Substitutions in an antibody Fv designed against a Pseudomonas copper chaperone

Target, a copper chaperone from Pseudomonas: MHVIKVIGMSCAHCVSAIEAAVLKVDNRARVEVDLQAGEVRIDSAEVAAPFRAAIEQAGYTVGD

Starting Fv, with the heavy chain (HC) and light chain (LC) each numbered sequentially: VH: QVQLVQSGAEVKKPGSSVKVSCKASGGTFRDYAYHWVRQAPGQGLEWMGIILAISLKTYYNQRFKGRVTITADESTSTAYMELSSLRSEDTAVYYCARDATPFSPNNYILVWGQGTLVTVSS VL: DIVMTQTPLSLSVTPGQPASISCRSSQSLVNNQGYNLLHWYLQKPGQSPQLLIYEASKRASGVPDRFSGSGSGTDFTLKISRVEAEDVGVYYCMQTLQNPETFGQGTKLEIK

Predicted structure:
Amino acid sequence: MHVIKVIGMSCAHCVSAIEAAVLKVDNRARVEVDLQAGEVRIDSAEVAAPFRAAIEQAGYTVGD
Amino acid sequence: QVQLVQSGAEVKKPGSSVKVSCKASGGTFRDYAYHWVRQAPGQGLEWMGIILAISLKTYYNQRFKGRVTITADESTSTAYMELSSLRSEDTAVYYCARDATPFSPNNYILVWGQGTLVTVSS
Amino acid sequence: DIVMTQTPLSLSVTPGQPASISCRSSQSLVNNQGYNLLHWYLQKPGQSPQLLIYEASKRASGVPDRFSGSGSGTDFTLKISRVEAEDVGVYYCMQTLQNPETFGQGTKLEIK
């Protein structure tokens, strides 16, 4: 389970973009986007780094 | 060419529910998000909510949260909006609409259905 | 909620003359990539809305070049360089930065 802080998520379009970015890294991942907390939660066997990179490439700032 | 074809006009009594369908043709249904927008007679446009067809997650305008349910069925390429506990103020044309681009954070509505008139009267 | 305020609410224009519609938002519409998530729609009488301008200034496919959009942040303008009879209808600005997505109250364009 990865919990990634993400800045700049304010709408459903953000959720859609992040879901697509996560599933491109691991198409079996479960992804939950919490707009209020500014968090993306990913259940995957892959390590966190490629998910963080994919979210950044989708145009979001990834925090600690 | 993308088209959104909605179900026909409905006349409803206060306290009942209505379910409007929106069949999409053209493009891959699950790649897009679908909006519902309404317009009361002589009034402006009011956003009701959105469904992300890839995950079936929904986001609602809070003013409708307790009464509106948006769903989708990929096998028929159809989105639905159900509005419950109808009041006379719910008399409006209800539009479905689709986003321009798959999975874009910078999306906007591009394609609109023809609208469905729902009249609520006793 | 982001409030979108259009001025004027009604316009009466002689054919061939320019028209200008303002849209102001209660907060900036610039996303983290620098895009202005402000869009313009026209609803002709008896029709569904249709996209004119997206991302403040980009014309949708098939929209004549007499339509232009400008502005950034909180202040946006739609201009029609020469109004034609087919331009009659209600113009709406819309923001897609934040849920709920919101429209301006509309500007009715008439020919005099």
């Amino acid at each position: 389970m990865h919990v990634i802080k993400v800045i700049g998520m304010s709408c459903a379009h953000c959720v859609s973009a992040i879901e697509a970015a996560v599933l491109k890294v691991d198409n079996r991942a479960r992804v939950e986007v919490d707009l209020q907390a500014g968090e993306v939660r990913i259940d995957s066997a892959e390590v966190a780094a490629p998910f963080r990179a994919a979210i950044e490439q989708a145009g979001y700032t990834v925090g600690d | 060419q993308v088209q959104l074809v909605q179900s026909g006009a409905e006349v409803k009594k206060p306290g009942s529910s209505v379910k409007v369908s929106c069949k999409a043709s053209g493009g891959t249904f699950r790649d897009y998000a679908y909006h519902w927008v309404r317009q009361a007679p002589g009034q402006g446009l009011e956003w009701m909510g959105i469904i992300l067809a890839i995950s079936l997650k929904t986001y609602y305008n809070q003013r409708f949260k307790g009464r509106v349910t948006i769903t989708a069925d990929e096998s028929t390429s159809t989105a639905y909006m159900e509005l419950s506990s109808l009041r006379s103020e719910d008399t409006a044309v209800y539009y479905c609409a689709r986003d321009a681009t798959p999975f874009s954070p910078n999306n906007y509505i591009l394609v609109w259905g023809q609208g469905t008139l729902v009249t609520v009267s006793s | 909620d982001i409030v979108m305020t259009q001025t004027p609410l009604s316009l009466s224009v002689t054919p061939g003359q320019p028209a200008s519609i303002s849209c102001r938002s209660s907060q900036s519409l610039v996303n983290n990539q620098g895009y202005n998530l402000l869009h313009w729609y026209l609803q002709k009488p008896g029709q569904s809305p249709q996209l004119l301008i997206y991302e403040a200034s980009k014309r949708a496919s098939g929209v004549p070049d007499r339509f232009s959009g400008s502005g950034s942040g909180t202040d946006f303008t739609l201009k029609i360089s020469r109004v034609e009879a087919e331009d009659v209808g209600v113009y709406y600005c819309m923001q897609t930065l934040q849920n709920p997505e919101t429209f301006g109250q509309g500007t009715k364009l008439e020919i005099k």

All structures and binding changes described here were predicted by a computational model, and none was measured.

The first mutant combined HC A33D and HC P105Q and was predicted to stabilize the complex greatly. HC Ala33 had made no lasting contact, whereas the aspartate hydrogen-bonded to His13 and Ser16 on the target helix. HC Pro105 had rested on target Ala17, while the longer, polar glutamine bonded to the backbone of target Ala58 and lay against target Tyr60. HC Ile54 also settled onto the helix. Either substitution could have driven the gain, and both entered the parent sequence.

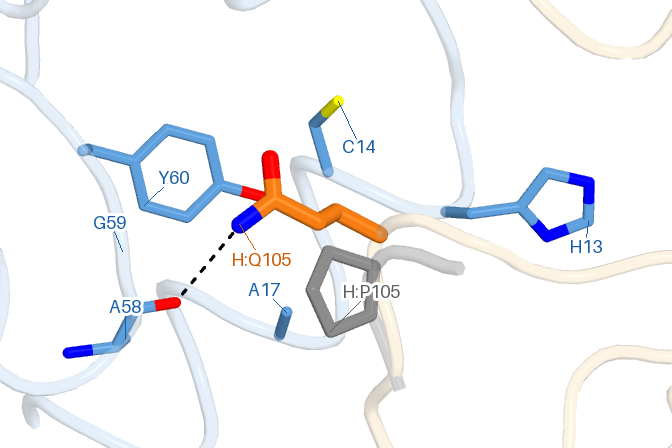
HC P105Q, with the old side chain gray, the new one orange, and target residues including Ala17, Ala58 and Tyr60 blue. Only one of the repeated predictions is pictured each time, with dashes for its possible hydrogen bonds; some don't hold up in repeat predictions, and the text doesn't count them.

With HC R30Y and HC S55K, the Fv was expected to be a much weaker binder than the parent sequence. HC position 30 had no stable contact either way. The lysine bonded to the backbone of target Val31 in place of serine's hydrogen bond to target Glu19, and HC Asp33 lost its bond to target His13. A short hydroxyl group may have suited this spot better. Neither substitution was kept.

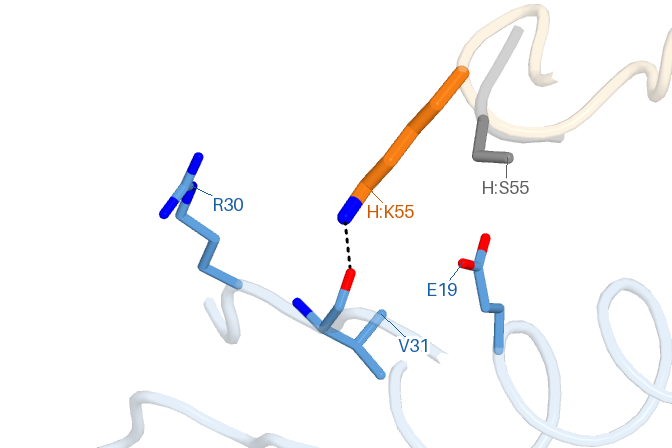
HC S55K beside target Glu19, Arg30 and Val31.

HC N107Y with LC T96S was predicted to be harmful. The tyrosine preserved asparagine's packing against target His13 and added hydrogen bonds to that residue's backbone and to target Ser16. LC position 96 stayed marginal. However, HC Tyr59 left target Leu35 and HC Gln105 lost its bond to target Ala58, so accommodating the ring may have cost more than it supplied. The pair was dropped.

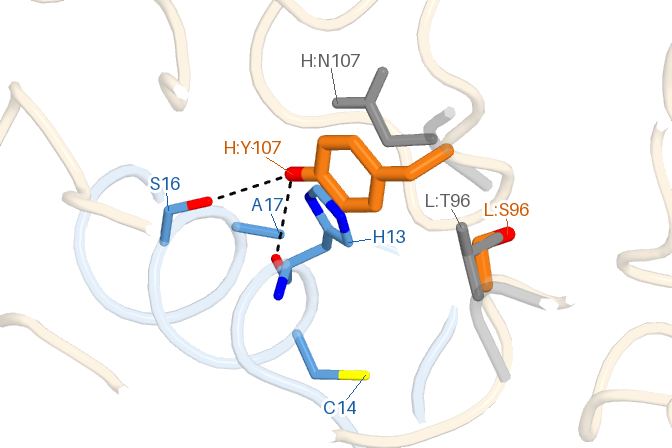
HC N107Y and LC T96S with target His13, Cys14, Ser16 and Ala17.

By the model, HC Y59Q plus LC L97F made the Fv less likely to bind. The HC Tyr59 ring had covered a hydrophobic patch of target Ala12, Val15 and Leu35, which the polar glutamine only grazed. LC position 97 kept its backbone bond to target Ser10, but LC Asn99 lost its own. Poorer coverage of the patch was a plausible cause, and the parent sequence stood.

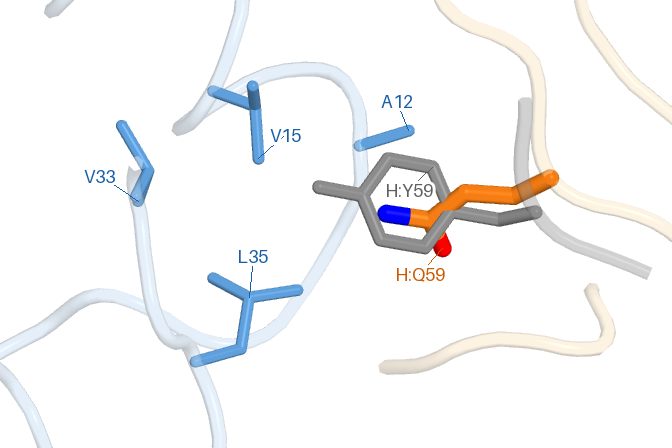
HC Y59Q near target Ala12, Val15, Val33 and Leu35.

The next mutant, HC F103G with HC Q105P, was predicted to destabilize the complex severely. Glycine removed the ring that had lain across target Ser16 and Ala20. Proline touched target Ala17 and Tyr60 but could not replace glutamine's hydrogen bond to the target backbone. HC Asp33 and HC Ile54 also lost helix contacts, suggesting a broader loosening. Both substitutions were discarded.

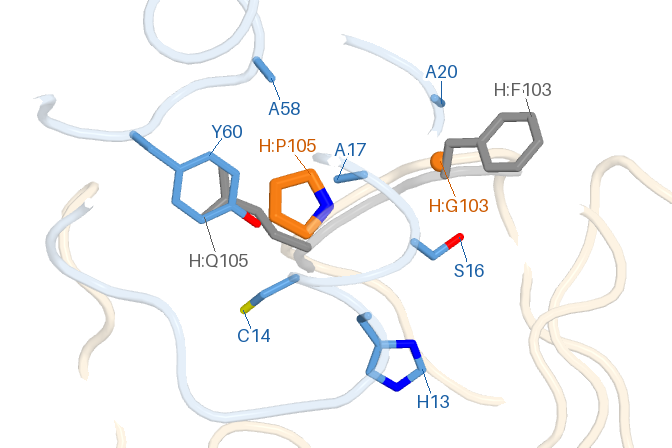
HC Q105P and HC F103G with target residues including Ser16, Ala20, Ala58 and Tyr60.

HC L110G and LC N99D together were predicted to be helpful. HC position 110 had no persistent contact before or after. LC Asp99 did what asparagine had done, pairing backbones with target Ser10, packing against target Cys11 and bonding to the backbone of target Ala12. LC Gln33 gained contact with target Gly59, while HC Tyr59 lost target Leu35. These contacts did not clearly explain the gain. Both substitutions joined the parent sequence.

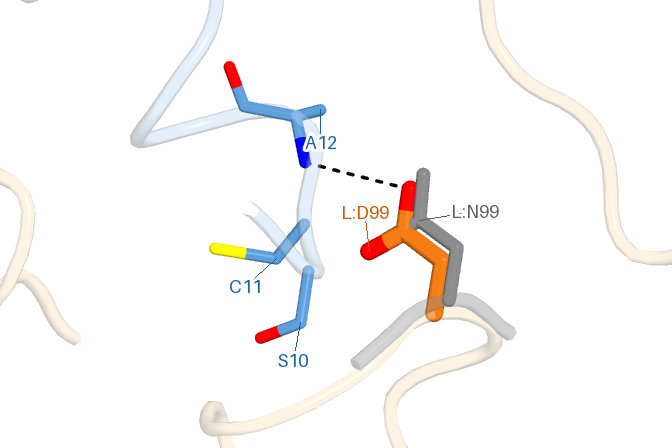
LC N99D beside target Ser10, Cys11 and Ala12.

Introducing HC L52F and HC K57F left the Fv far less likely to bind, by the model. HC Leu52 had fitted against target Ala12, Val15 and Ser16, and HC Lys57 had formed a salt bridge with target Glu19 and a hydrogen bond to the backbone of target Val31. Phenylalanine is bulkier than leucine and cannot supply lysine's polar interactions. The mutant could not be placed reliably on the target, so its contacts were unknown, and it was set aside.

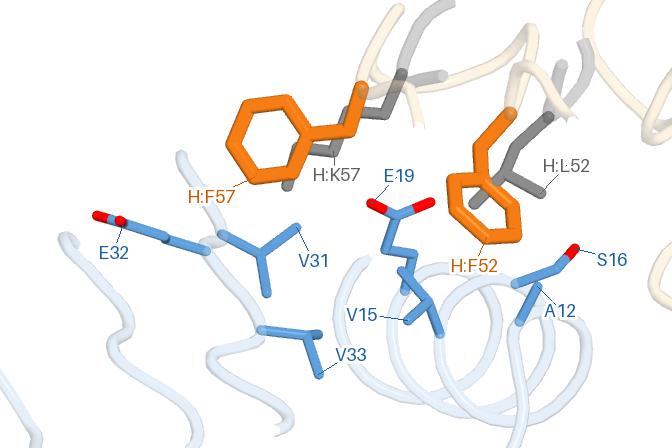
HC L52F and HC K57F with target residues including Val15, Ser16, Glu19 and Val31.

The mutant carrying HC H35D and HC N107T was expected to be a weaker binder. HC position 35 lost its faint contact with target His13, while threonine packed against that histidine as asparagine had. HC Gln105 lost its bond to the backbone of target Ala58. Another acid near those already around target His13 may have been unfavorable, although the contacts did not establish this. The parent sequence was retained.

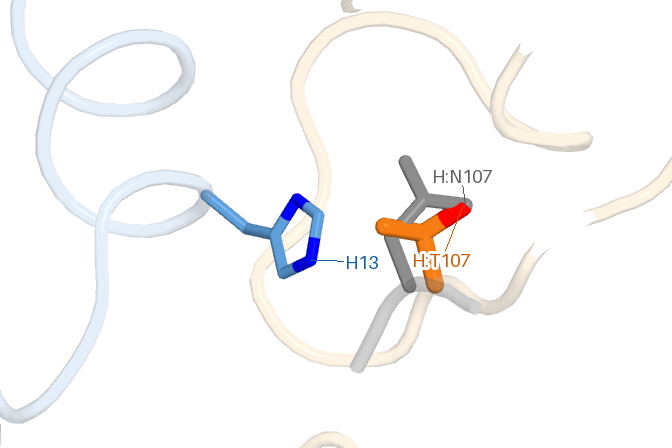
HC N107T next to target His13.

For HC D99G with HC S104R, the prediction was a destabilized complex. Glycine gave up the aspartate's hydrogen bond to target His13, and arginine, like serine, only brushed target His13 and Ala17. HC Gln105 lost its bonds to the backbone of target Ala58 and Gly59. A flexible glycine or a bulky arginine might have shifted the HC CDR3 loop, and neither was carried forward.

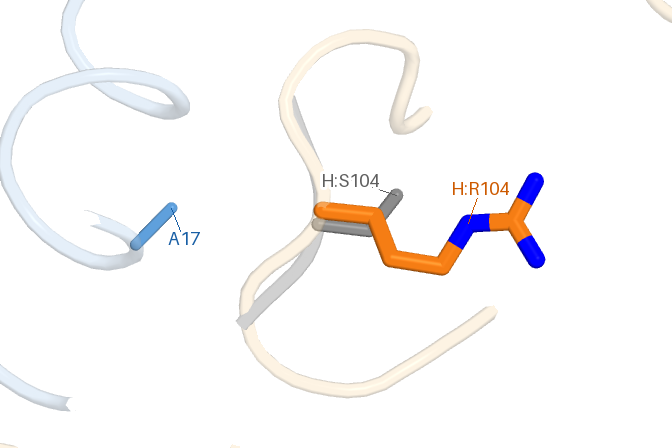
HC S104R near target Ala17.

Pairing HC S104T with LC T96V was predicted to be harmful. Both positions stayed at the fringe of the interface, the first near target His13 and Ala17 and the second near target Cys11 and His13. HC Gln105 again lost its bond to target Ala58, but the substituted residues' own contacts offered no explanation. The mutant was not kept.

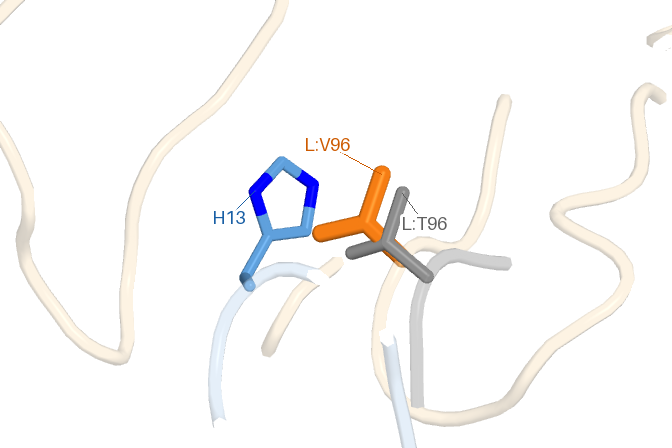
LC T96V beside target His13.

HC S55A and LC D99M were predicted to destabilize the complex strongly. Alanine lacked the hydroxyl that had bonded to target Glu19, and nearby HC Lys57 lost both its salt bridge to that glutamate and its bond to target Val31. Methionine lay against target Cys11 and Ala12 without the aspartate's hydrogen bonds to the target backbone. Polar losses at either site could have been responsible, and both substitutions were rejected.

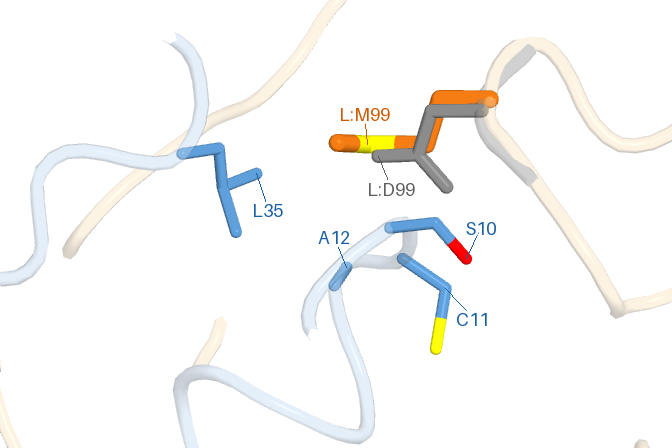
LC D99M with target Ser10, Cys11, Ala12 and Leu35.

A mutant with HC D33E and HC D99E was expected to be a far weaker binder. HC Glu33 kept the bond to target Ser16 and added one to target His13, HC Glu99 kept its bond to that histidine, and both gained packing. Yet HC Ile54 and HC Phe103 came away from target Ser16. The longer acids may have propped the helix away from these hydrophobic residues. The parent sequence stayed as it was.

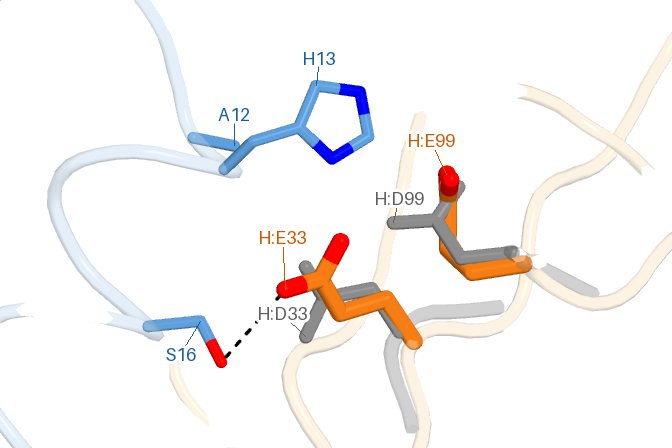
HC D33E and HC D99E with target Ala12, His13 and Ser16.

HC Y59V combined with LC D99V made binding much less likely, by the model. The HC valine lost tyrosine's packing against target Ala12 and Val15 and only skimmed target Leu35. The LC valine kept the backbone pairing with target Ser10, but its side chain could not bond to the backbone of target Ala12. HC Leu52 and HC Ile54 also lost helix contacts, consistent with a poorer fit overall. Neither valine was adopted.

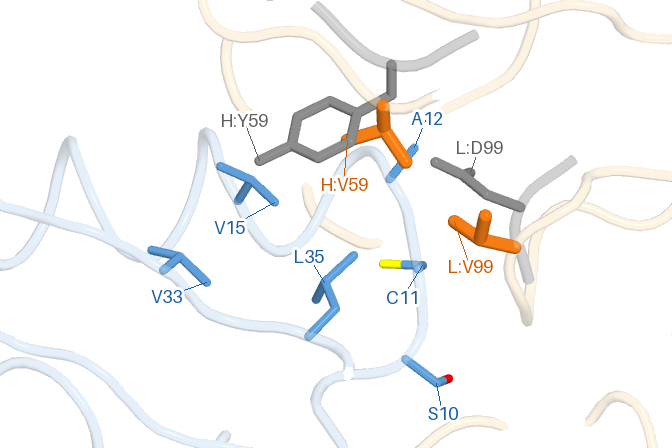
LC D99V and HC Y59V with target residues including Ser10, Ala12, Val15 and Leu35.

The substitutions HC N107S and LC D99W were predicted to be very harmful. Serine still touched target His13. Tryptophan lay against target Ala12 and Val15 but gave up the aspartate's hydrogen bonds, while HC Ile50, Leu52 and Ile54 all lost packing against the helix. The large indole may have wedged the partners apart. This mutant was discarded.

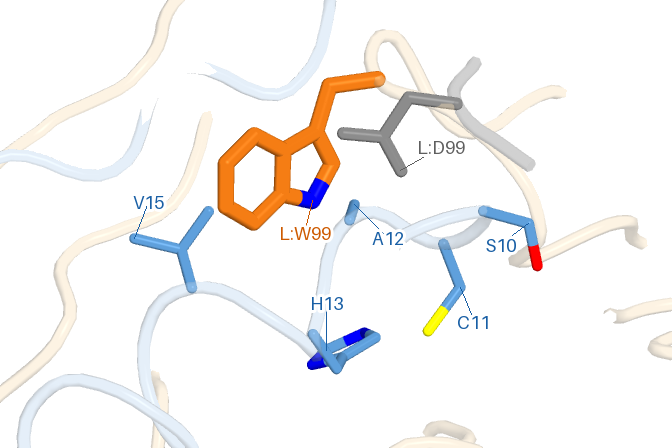
LC D99W among target Ser10, Cys11, Ala12, His13 and Val15.

HC Q105I with LC D99A gave what was expected to be a weaker binder. Isoleucine stayed against target Tyr60 but lost glutamine's bonds to the backbone of target Ala58 and Gly59. Alanine retained only the backbone pairing with target Ser10. Both substitutions removed a polar side chain that had bonded to the target backbone, a likely cost, and neither was retained.

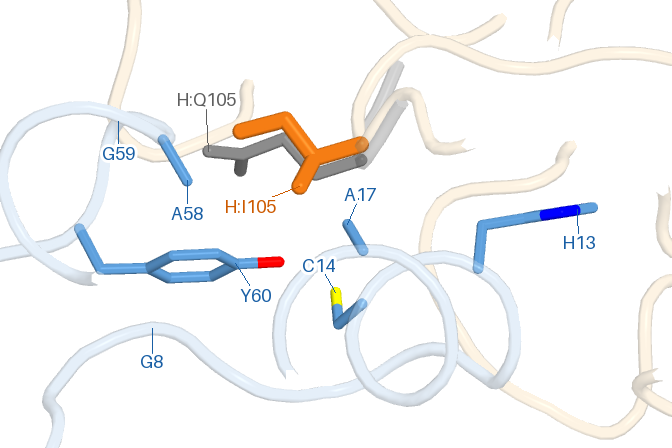
HC Q105I with target residues including Ala58, Gly59 and Tyr60.

HC H35S with HC D99T was predicted to stabilize the complex. Serine lost histidine's slight contact with target His13, and threonine only grazed that residue where aspartate had hydrogen-bonded to it. HC Asp33 now packed against target His13 and LC Gln98 against target Ser10, although HC Ile50 left target Ala12. The new pair may have let target His13 settle closer to HC Asp33. The lost hydrogen bond appeared dispensable in this setting, and both substitutions passed into the parent sequence.

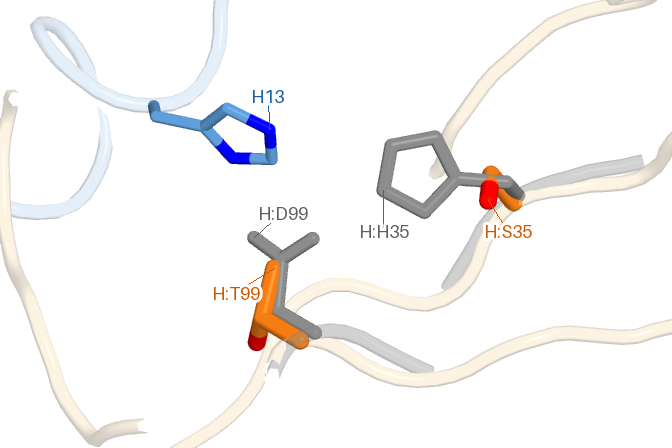
HC D99T and HC H35S beside target His13.

With HC L52E and HC Q105S, the Fv was far less likely to bind, by the model. HC Leu52 had covered target Ala12, Val15 and Ser16, and HC Gln105 had bonded to the backbone of target Gly59 while touching target Tyr60. No dependable bound structure emerged. A charge on a largely nonpolar patch and a serine too short to reach were both possible causes. The pair was not kept.

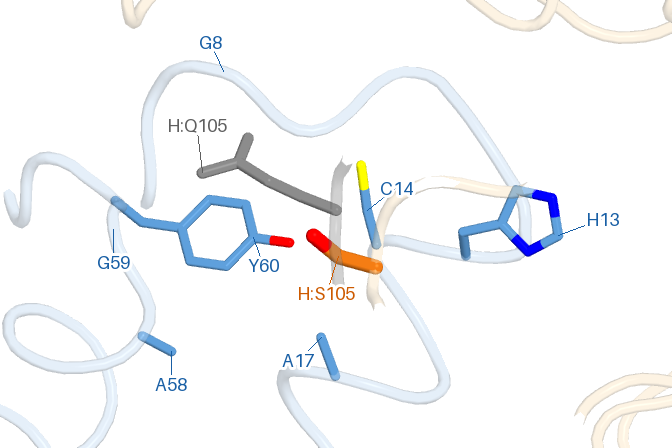
HC Q105S, laid onto the parent sequence's pose, with target residues including Ala58, Gly59 and Tyr60.

The best design overall carried HC A33D, H35S, D99T, P105Q and L110G together with LC N99D. It was expected to be a much stronger binder than the starting Fv, and its interface was modelled with confidence.

Final sequence: VH: QVQLVQSGAEVKKPGSSVKVSCKASGGTFRDYDYSWVRQAPGQGLEWMGIILAISLKTYYNQRFKGRVTITADESTSTAYMELSSLRSEDTAVYYCARTATPFSQNNYIGVWGQGTLVTVSS VL: DIVMTQTPLSLSVTPGQPASISCRSSQSLVNNQGYNLLHWYLQKPGQSPQLLIYEASKRASGVPDRFSGSGSGTDFTLKISRVEAEDVGVYYCMQTLQDPETFGQGTKLEIK

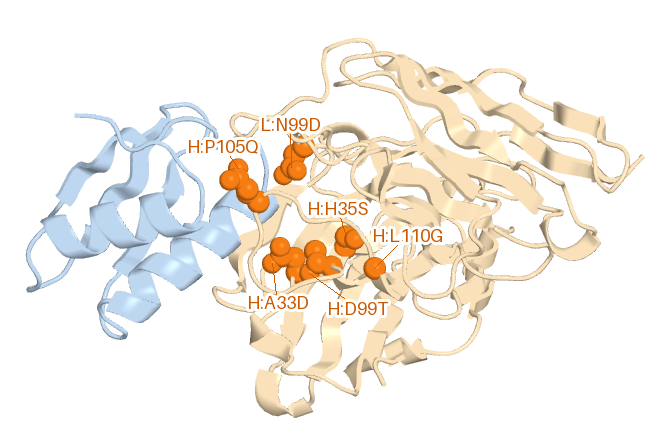
The whole final complex, with the target pale blue, the binder pale orange, and side chains that differ from the start as orange spheres.

Because substitutions came in pairs, preferences at single positions remained inferences. Along the target helix, the predictions favored a short acid at HC 33 for target His13 and Ser16, with HC Asn107 and LC Glu101 also engaging that histidine. They favored hydrophobic cover from HC Leu52, Ile54, Tyr59 and Phe103, and a small hydroxyl at HC 55 with a lysine at HC 57 for target Glu19. Serine at HC 35 and threonine at HC 99 were preferred as a pair, despite little direct contact.

Where the target exposed its backbone, the predictions favored polar partners: glutamine at HC 105 for target Gly59, beside target Tyr60, and aspartate at LC 99 for target Ala12, beside target Cys11. They argued against nonpolar replacements at either position, lengthening the acids around target His13, removing the rings at HC 59 and 103, and adding bulk or charge at HC 52. Extra local contacts were generally not favored when they came at the expense of packing along the helix.